A phenylalanine on a helix of the target, a YokE-like PH domain-containing protein from Entomoplasmataceae, lies at the heart of the site addressed by this 65-residue minibinder. All structures and outcomes here are computed predictions, untested by experiment.

Target sequence: MSLVNTKEYKYLEKLLFENETIKASIVGEIESIAYLVAFTQSRLFLVKKQIDIFVEVQQFGLEEIFDIKINFVGDIFDVVLYVKDKPIIKIDYLEANISKDFSKKLFEAINLWINNI

Starting binder: SFDFELILPLLHKVLDSDDFEAALEEAMEAVRERARENGEDPEESARRFERMARVFRRRREEALA

Folding the sequences together gives this model.
């Protein structure tokens, strides 16, 4: 099933401002819980994947990110986000191409903020 | 274009260095060299890297203060 057809993704679309678009999204595990992780031109969302009708969403601005690291053991990758005033966010159990593509797009979004303003 | 495979390791090396300014200058030269190899503007590429490095350094300092 495509990520865009999930309830978590559809919920995120309702939260977007006019002209705000999701630039990339992945599913990974944060502290052993499945999350949809997605970002736009301005913010990143963590949406907990759960069975019930409630959608738990955390978000923060891209300007709050102060580091991004990629780790791996064999073919299993993780992306680690360092965010002001938050515990380290380790997005686990990713394939190599997914982790690299997501991280590249996130750096590009941050770079646009830094170099175009 | 953005050379992620080069930029991320260089950024981490600079951010983790005891002498930020020296590490930054060394990394900027590596960025210039790769930009020349890719037919890109070396000074623009280095300037973008420098700005990113300085912003991340400031954000890290603020987060750890």
């Amino acid at each position: 099933m495509s990520l865009v057809n999930t309830k978590e993704y559809k919920y995120l679309e309702k939260l977007l401002f006019e002209n705000e678009t999701i630039k990339a999204s992945i599913v990974g595990e944060i502290e052993s819980i499945a999350y949809l992780v997605a970002f736009t031109q301005s913010r990143l969302f963590l949406v907990k994947k759960q069975i019930d009708i409630f959608v738990e969403v955390q978000q923060f601005g891209l300007e709050e990110i102060f580091d991004i690291k990629i780790n791996f053991v064999g073919d299993i990758f993780d992306v680690v986000l360092y965010v002001k005033d938050k515990p380290i966010i380790k997005i686990d159990y990713l394939e190599a191409n997914i982790s690299k593509d997501f991280s590249k797009k996130l750096f590009e979004a941050i770079n646009l903020w830094i170099n175009n303003i | 274009s953005f050379d992620f495979e080069l930029i991320l390791p260089l950024l981490h090396k600079v951010l983790d260095s005891d002498d930020f300014e020296a590490a930054l200058e060394e990394a900027m030269e590596a960025v210039r060299e790769r930009a020349r190899e890719n037919g890109e503007d070396p000074e623009e590429s280095a300037r973008r890297f420098e700005r990113m490095a300085r912003v991340f350094r400031r954000r890290r300092e603020e987060a750890l203060a």

That residue, the target's Phe107, is surrounded by the binder's N-terminal loop, helix 1 and helix 3. Helix 3 also covers the target's Ile114 and Phe66, while helix 1 reaches the strand at Asp67 and Ile68. Each round modifies the baseline, the best design so far.

Round 1 combines L8I and R59L. In helix 1, the binder's Leu8 rests on Phe107; in helix 3, its Arg59 hydrogen-bonds to the backbone of the target's Leu62, Glu63 and Ile65. Relative to the baseline, the pair weakens the predicted association. Ile8 touches Lys104 and Phe107, while Leu59 keeps only a contact with Phe66. The lost hydrogen bonds are a plausible cause, though neither swap is isolated.

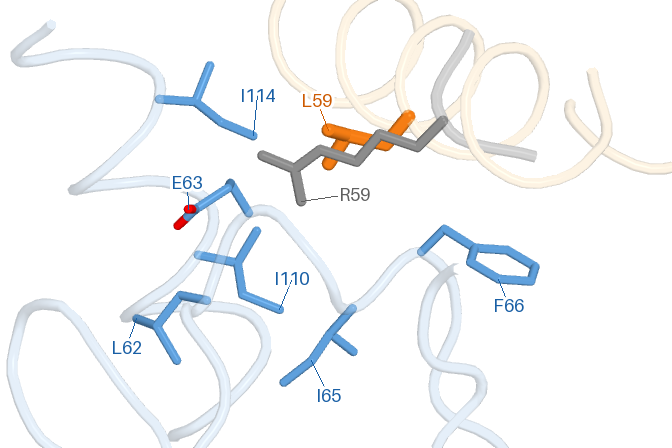
R59L near the target's Leu62, Glu63 and Ile65, with the old side chain gray, the new one orange and target residues blue. Throughout, dashed lines are the polar contacts of just the one model drawn; the discussion ignores those that don't recur across predictions.

Round 2 makes F2E in the binder's loop, where Phe2 lies against the target's Phe107 and Glu108. After the swap, predicted affinity is about level with the baseline, which stays. Glu2 only grazes Asn111, suggesting that the ring contributes little at this stage.

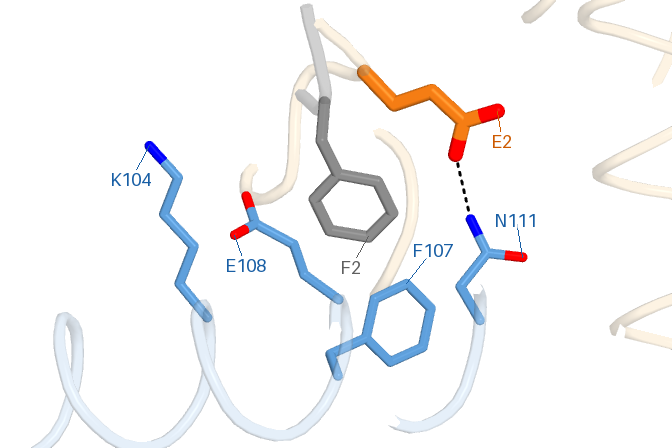
F2E beside the target's Phe107, Glu108 and Asn111.

Round 3 pairs I7Q with F56M. The binder's Ile7, in helix 1, has no steady target contact, while Phe56, in helix 3, touches Phe66, Asp67, Phe107, Ile110 and Ile114. The pair helps modelled binding and becomes the baseline. Gln7 brushes Phe107, Met56 sits on Phe66, and Arg59 gains Ile114. Flexible methionine may let helix 3 settle better, but the credit cannot be divided.

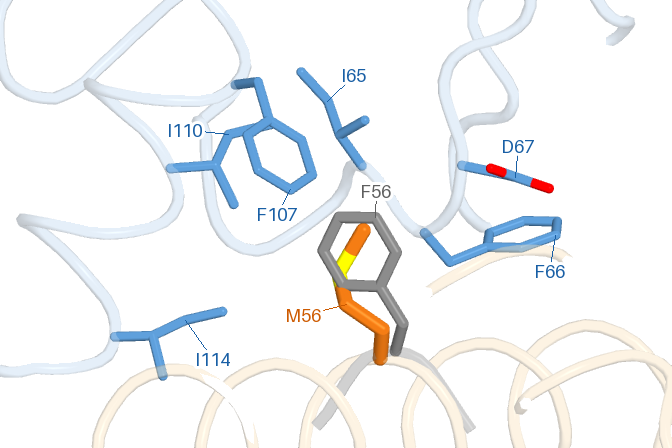
F56M among the target's Phe66, Phe107, Ile110 and Ile114.

Round 4 introduces A53V at a helix 3 position with no steady target contact. Placed in the baseline, it shifts predicted binding favorably and is kept. Val53 also stays clear of the target, but the binder's Arg48 gains a backbone hydrogen bond to Asn115 as Met52 leaves Ile110. The effect is presumably indirect, perhaps through packing within the binder.

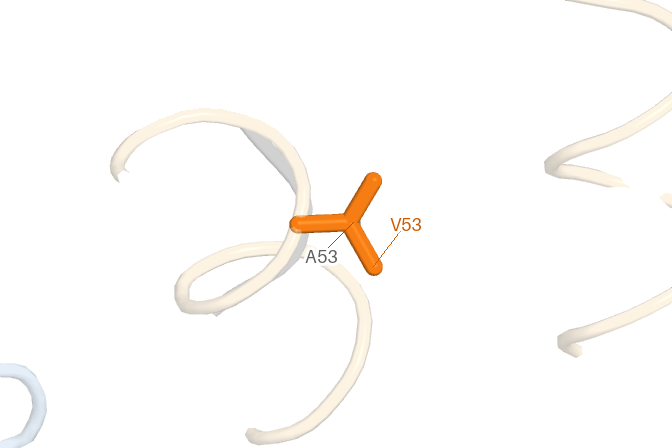
A53V, with no target residue close enough to draw.

Round 5 tests M52I in helix 3, where the binder's Met52 meets Phe107, Asn111 and Ile114. The swap weakens the computed association. Ile52 touches the same residues, so contacts alone do not explain the loss; a short, β-branched side chain may fit the space less well.

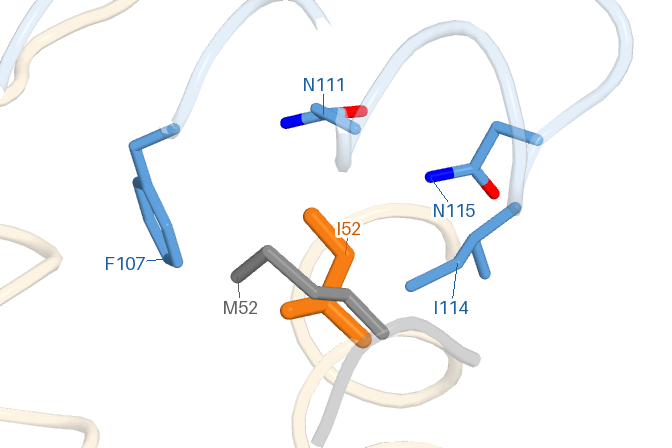
M52I facing the target's Phe107, Asn111 and Ile114.

Round 6 replaces the same methionine through M52F. The binder is predicted to gain affinity, and this design becomes the baseline. Phe52 keeps those partners and adds Ile110, while the binder's Phe2 reaches Leu112, Gln7 settles on Phe107 and Met56 gains Ile114. A broad, flat ring probably fills this largely nonpolar surface better than methionine or isoleucine.

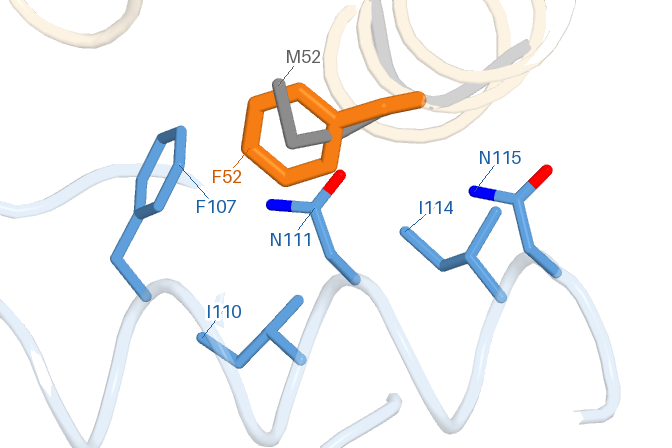
M52F against the target's Phe107, Ile110, Asn111 and Ile114.

Round 7 makes F2W, with the binder's Phe2 now touching Phe107, Glu108, Asn111 and Leu112. The swap greatly hurts predicted binding. Trp2 retains all but Leu112. Since glutamate was tolerated earlier, the trouble may be the indole's bulk, or the position may matter more in this baseline.

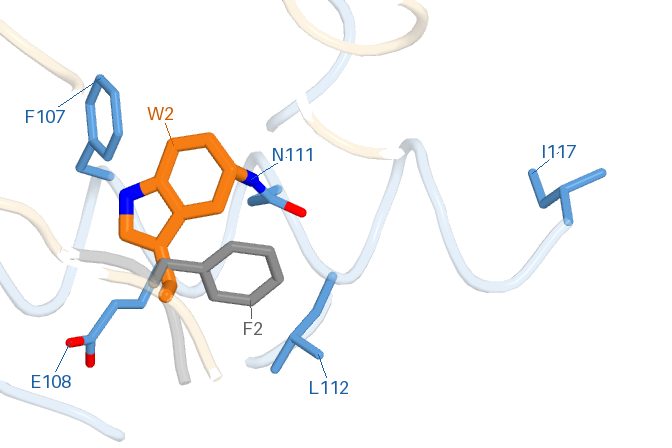
F2W near the target's Phe107, Asn111 and Leu112.

Round 8 applies L8N to the binder leucine resting on Phe107. Modelled binding shifts sharply for the worse. The binder adopts a different pose, with Asn8 touching the target's Tyr93 and hydrogen-bonding to its backbone. A small polar amide is probably a poor partner for the Phe107 ring.

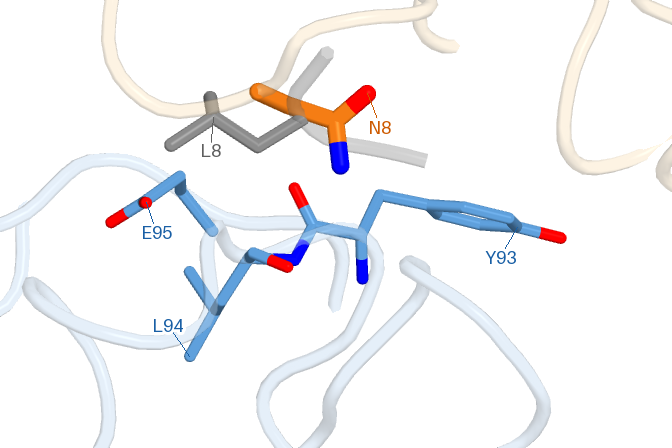
L8N near the target's Tyr93, Leu94 and Glu95, with the old binder laid onto the new pose.

Round 9 tests Q7T, where the binder's Gln7 lies against Phe107. The predicted association is far weaker than the baseline's. Thr7 still touches Phe107 and the binder's Leu11 joins it, but Phe2 loses Leu112. These small changes hardly account for the drop; β-branching may suit this helical position poorly.

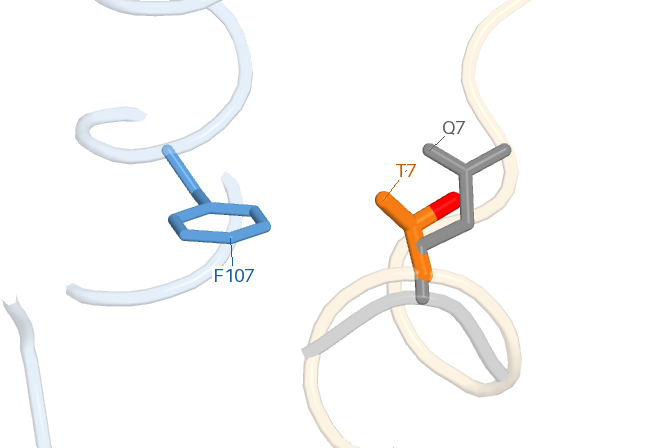
Q7T beside the target's Phe107.

Round 10 combines F52Q and R59Q, replacing the binder's ring on the Phe107 helix and the arginine bonded to Leu62, Glu63 and Ile65. A large loss of affinity is predicted. Gln52 hydrogen-bonds to Asn111 and the Phe107 backbone but leaves Ile110, and Gln59 keeps only the backbone bond to Glu63. The new polar bonds apparently cannot repay what the two swaps remove.

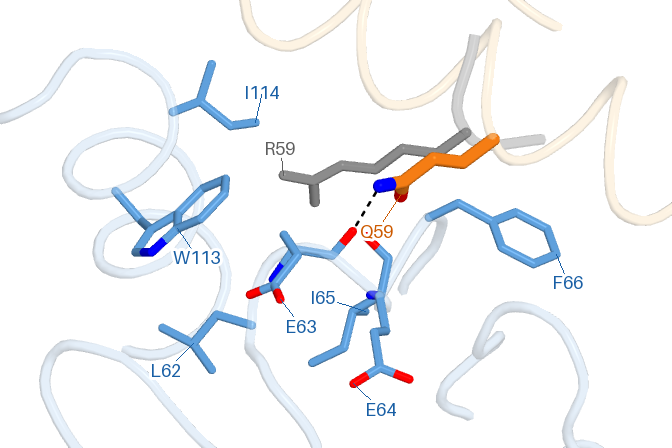
R59Q near the target's Leu62, Glu63, Ile65 and Phe66.

Round 11 brings together L8H, R51K and A63R. The binder's Leu8 touches Phe107; in helix 3, Arg51 bonds to the Ile114 backbone and Ala63 touches Phe66 and Lys84. The set badly hurts computed binding. The pose moves, His8 bonds to the Ile68 backbone while still touching Phe107, Lys51 preserves the arginine's contacts, and Arg63 loses Lys84. Polarity at position 8 or a positive charge near Lys84 could be responsible.

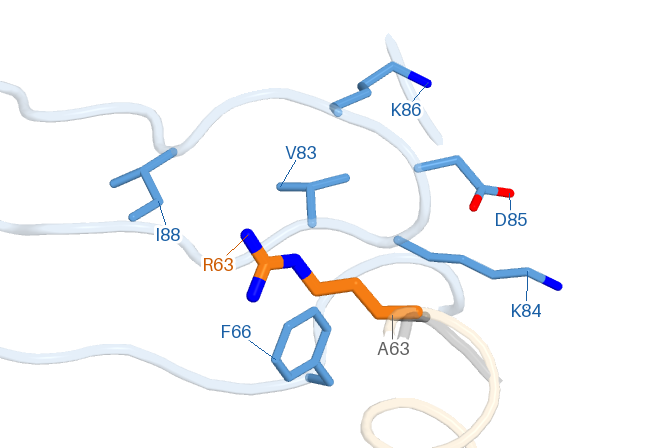
A63R near the target's Phe66 and Lys84.

Round 12 makes M56A, where the binder's Met56 now touches Ile65, Phe66, Ile110 and Ile114. The swap shifts predicted binding very unfavorably, and the binder can no longer be placed with confidence. Alanine probably leaves a hollow between these nonpolar residues that methionine or phenylalanine can fill.

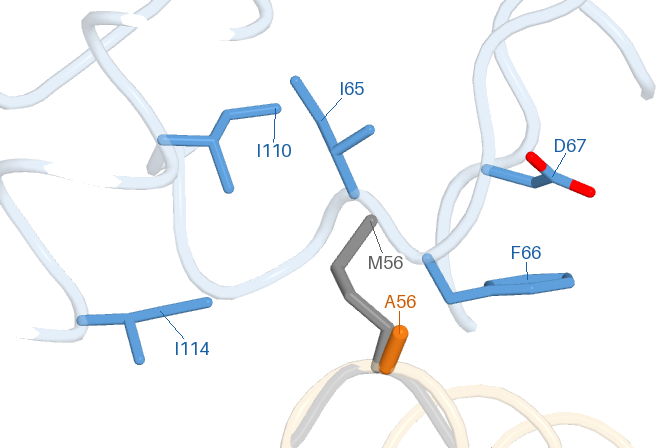
M56A near the target's Ile65, Phe66, Ile110 and Ile114, with the variant laid onto the earlier pose.

Round 13 applies R59Y alone to the binder arginine that bonds to the backbone of Leu62, Glu63 and Ile65. The modelled association weakens greatly. Tyr59 leans on Glu63 and Phe66 but makes none of those bonds. Like leucine and glutamine, it presumably cannot match a long, positively charged side chain that donates to several carbonyls at once.

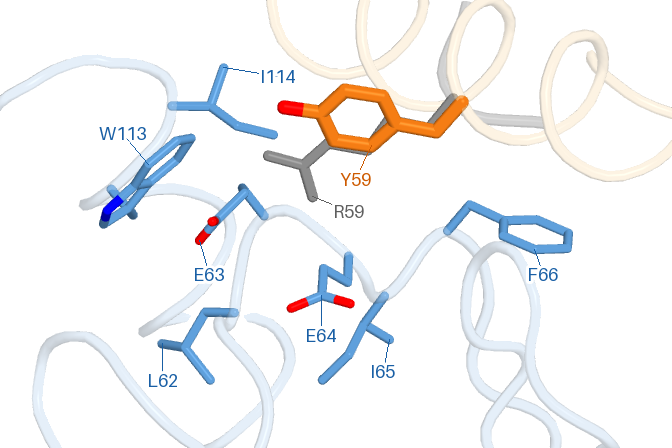
R59Y beside the target's Leu62, Glu63, Ile65 and Phe66.

Round 14 combines H12Q, R51K and F52M. The binder's His12, in helix 1, hydrogen-bonds to Asp67 and the Ile68 backbone, Arg51 bonds to Ile114, and Phe52 spans Phe107 to Ile114. Predicted affinity falls far below the baseline. Gln12 keeps the Ile68 bond but loses Asp67, Lys51 retains its contacts, and Met52 misses Ile114. Undoing round 6 likely contributes, and the missing Asp67 bond may add to the cost.

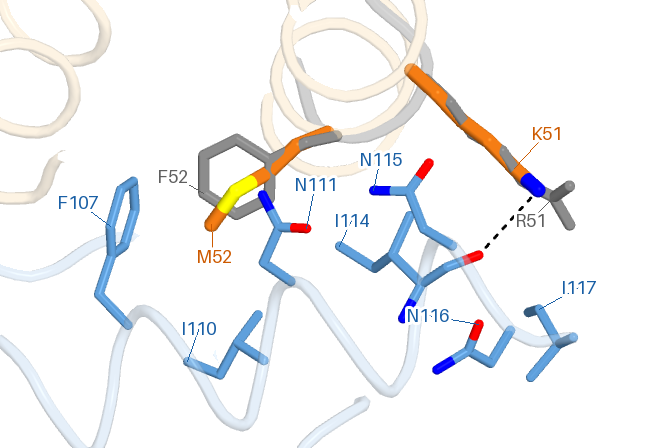
F52M and R51K near the target's Phe107, Ile110 and Ile114.

Round 15 introduces L11F, E25R and A30L. The binder's Leu11, in helix 1, only skims Asp67, while Glu25 and Ala30, in helix 2, have no steady target contact. Together the swaps help predicted binding and are carried forward. Phe11 lightly touches Phe66 and Asp67, helix 2 stays clear, and Phe2 gains Ile117 as Phe4 leaves Ile70. The contacts offer little explanation, though the binder's own packing may improve.

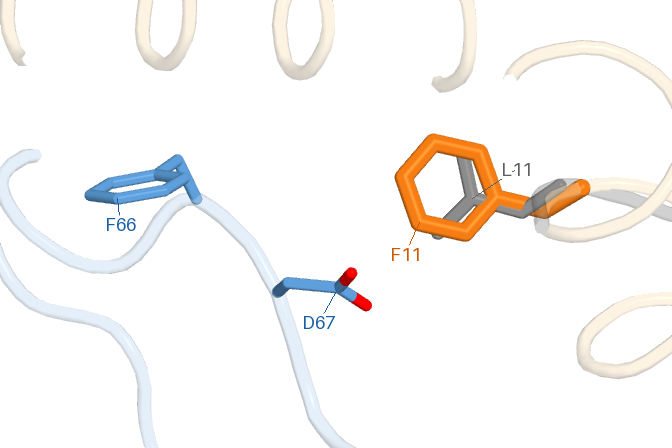
L11F near the target's Phe66 and Asp67.

Round 16 combines F2W, R51K and F52M. The binder's Phe2 now extends from Phe107 to Ile117, while Arg51 and Phe52 both touch Ile114. The set shifts computed binding unfavorably. Trp2 keeps only Phe107 and Glu108, whereas Lys51 and Met52 retain their predecessors' partners. The loss agrees with rounds 6 and 7, which favored phenylalanine over methionine at 52 and over tryptophan at 2.

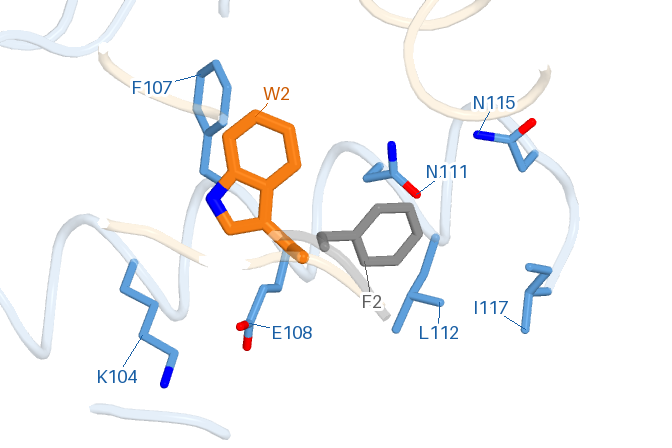
F2W near the target's Phe107, Glu108, Leu112 and Ile117.

Round 17 tests H12F, where the binder's His12 bonds to Asp67 and Ile68 and touches Lys69. The predicted association is much weaker than the baseline's. Phe12 contacts Phe107 instead, and Phe2 loses Phe107, Leu112 and Ile117. A ring unable to hydrogen-bond probably releases the strand and crowds the residues around Phe107.

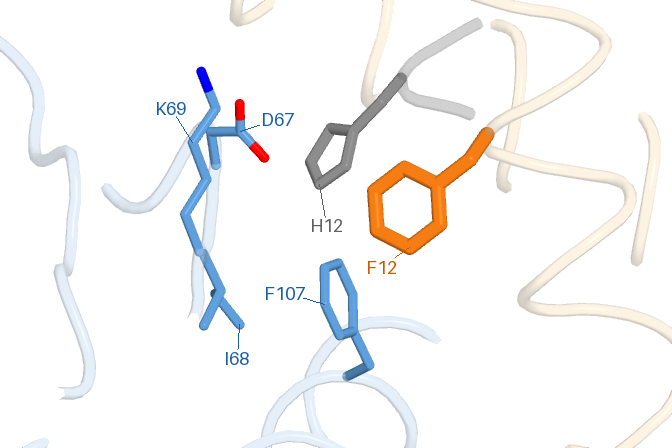
H12F near the target's Asp67, Ile68, Lys69 and Phe107.

The best design is that of round 15, carrying I7Q, L11F, E25R, A30L, M52F, A53V and F56M. It is predicted to bind far better than the starting design, with a confidently modelled interface.

Final binder: SFDFELQLPLFHKVLDSDDFEAALREAMELVRERARENGEDPEESARRFERFVRVMRRRREEALA

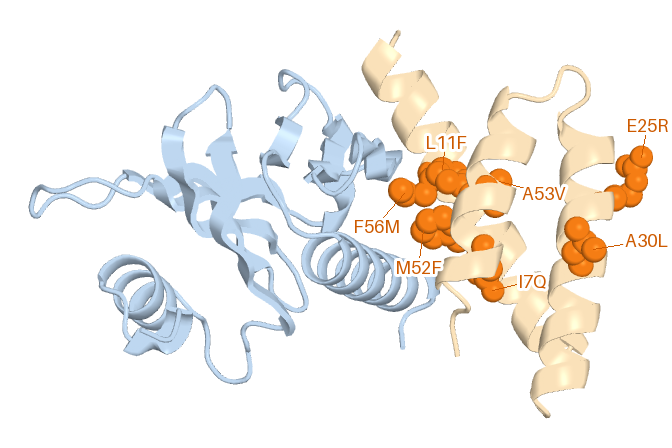
The final complex, with the target pale blue, the binder pale orange and side chains that differ from the start as orange spheres.

The predictions favor a binder that covers the target's Phe107, Ile110, Ile114 and Phe66 with well-fitted nonpolar side chains: phenylalanine at binder position 52, methionine at 56 and leucine at 8. Around this core they favor polar anchors, with Arg59 bonding to the backbone of Leu62, Glu63 and Ile65, and His12 to Asp67 and Ile68. Glutamine is preferred to threonine at 7, and phenylalanine to tryptophan at 2. Val53 appears to help indirectly, while Phe11, Arg25 and Leu30 are supported only as a group.

The predictions disfavor polar side chains at 8, isoleucine at 52, shrinking 56 to alanine, and giving up the hydrogen bonds at 12 or 59. New hydrogen bonds within the nonpolar patch appear to be a poor trade for close packing.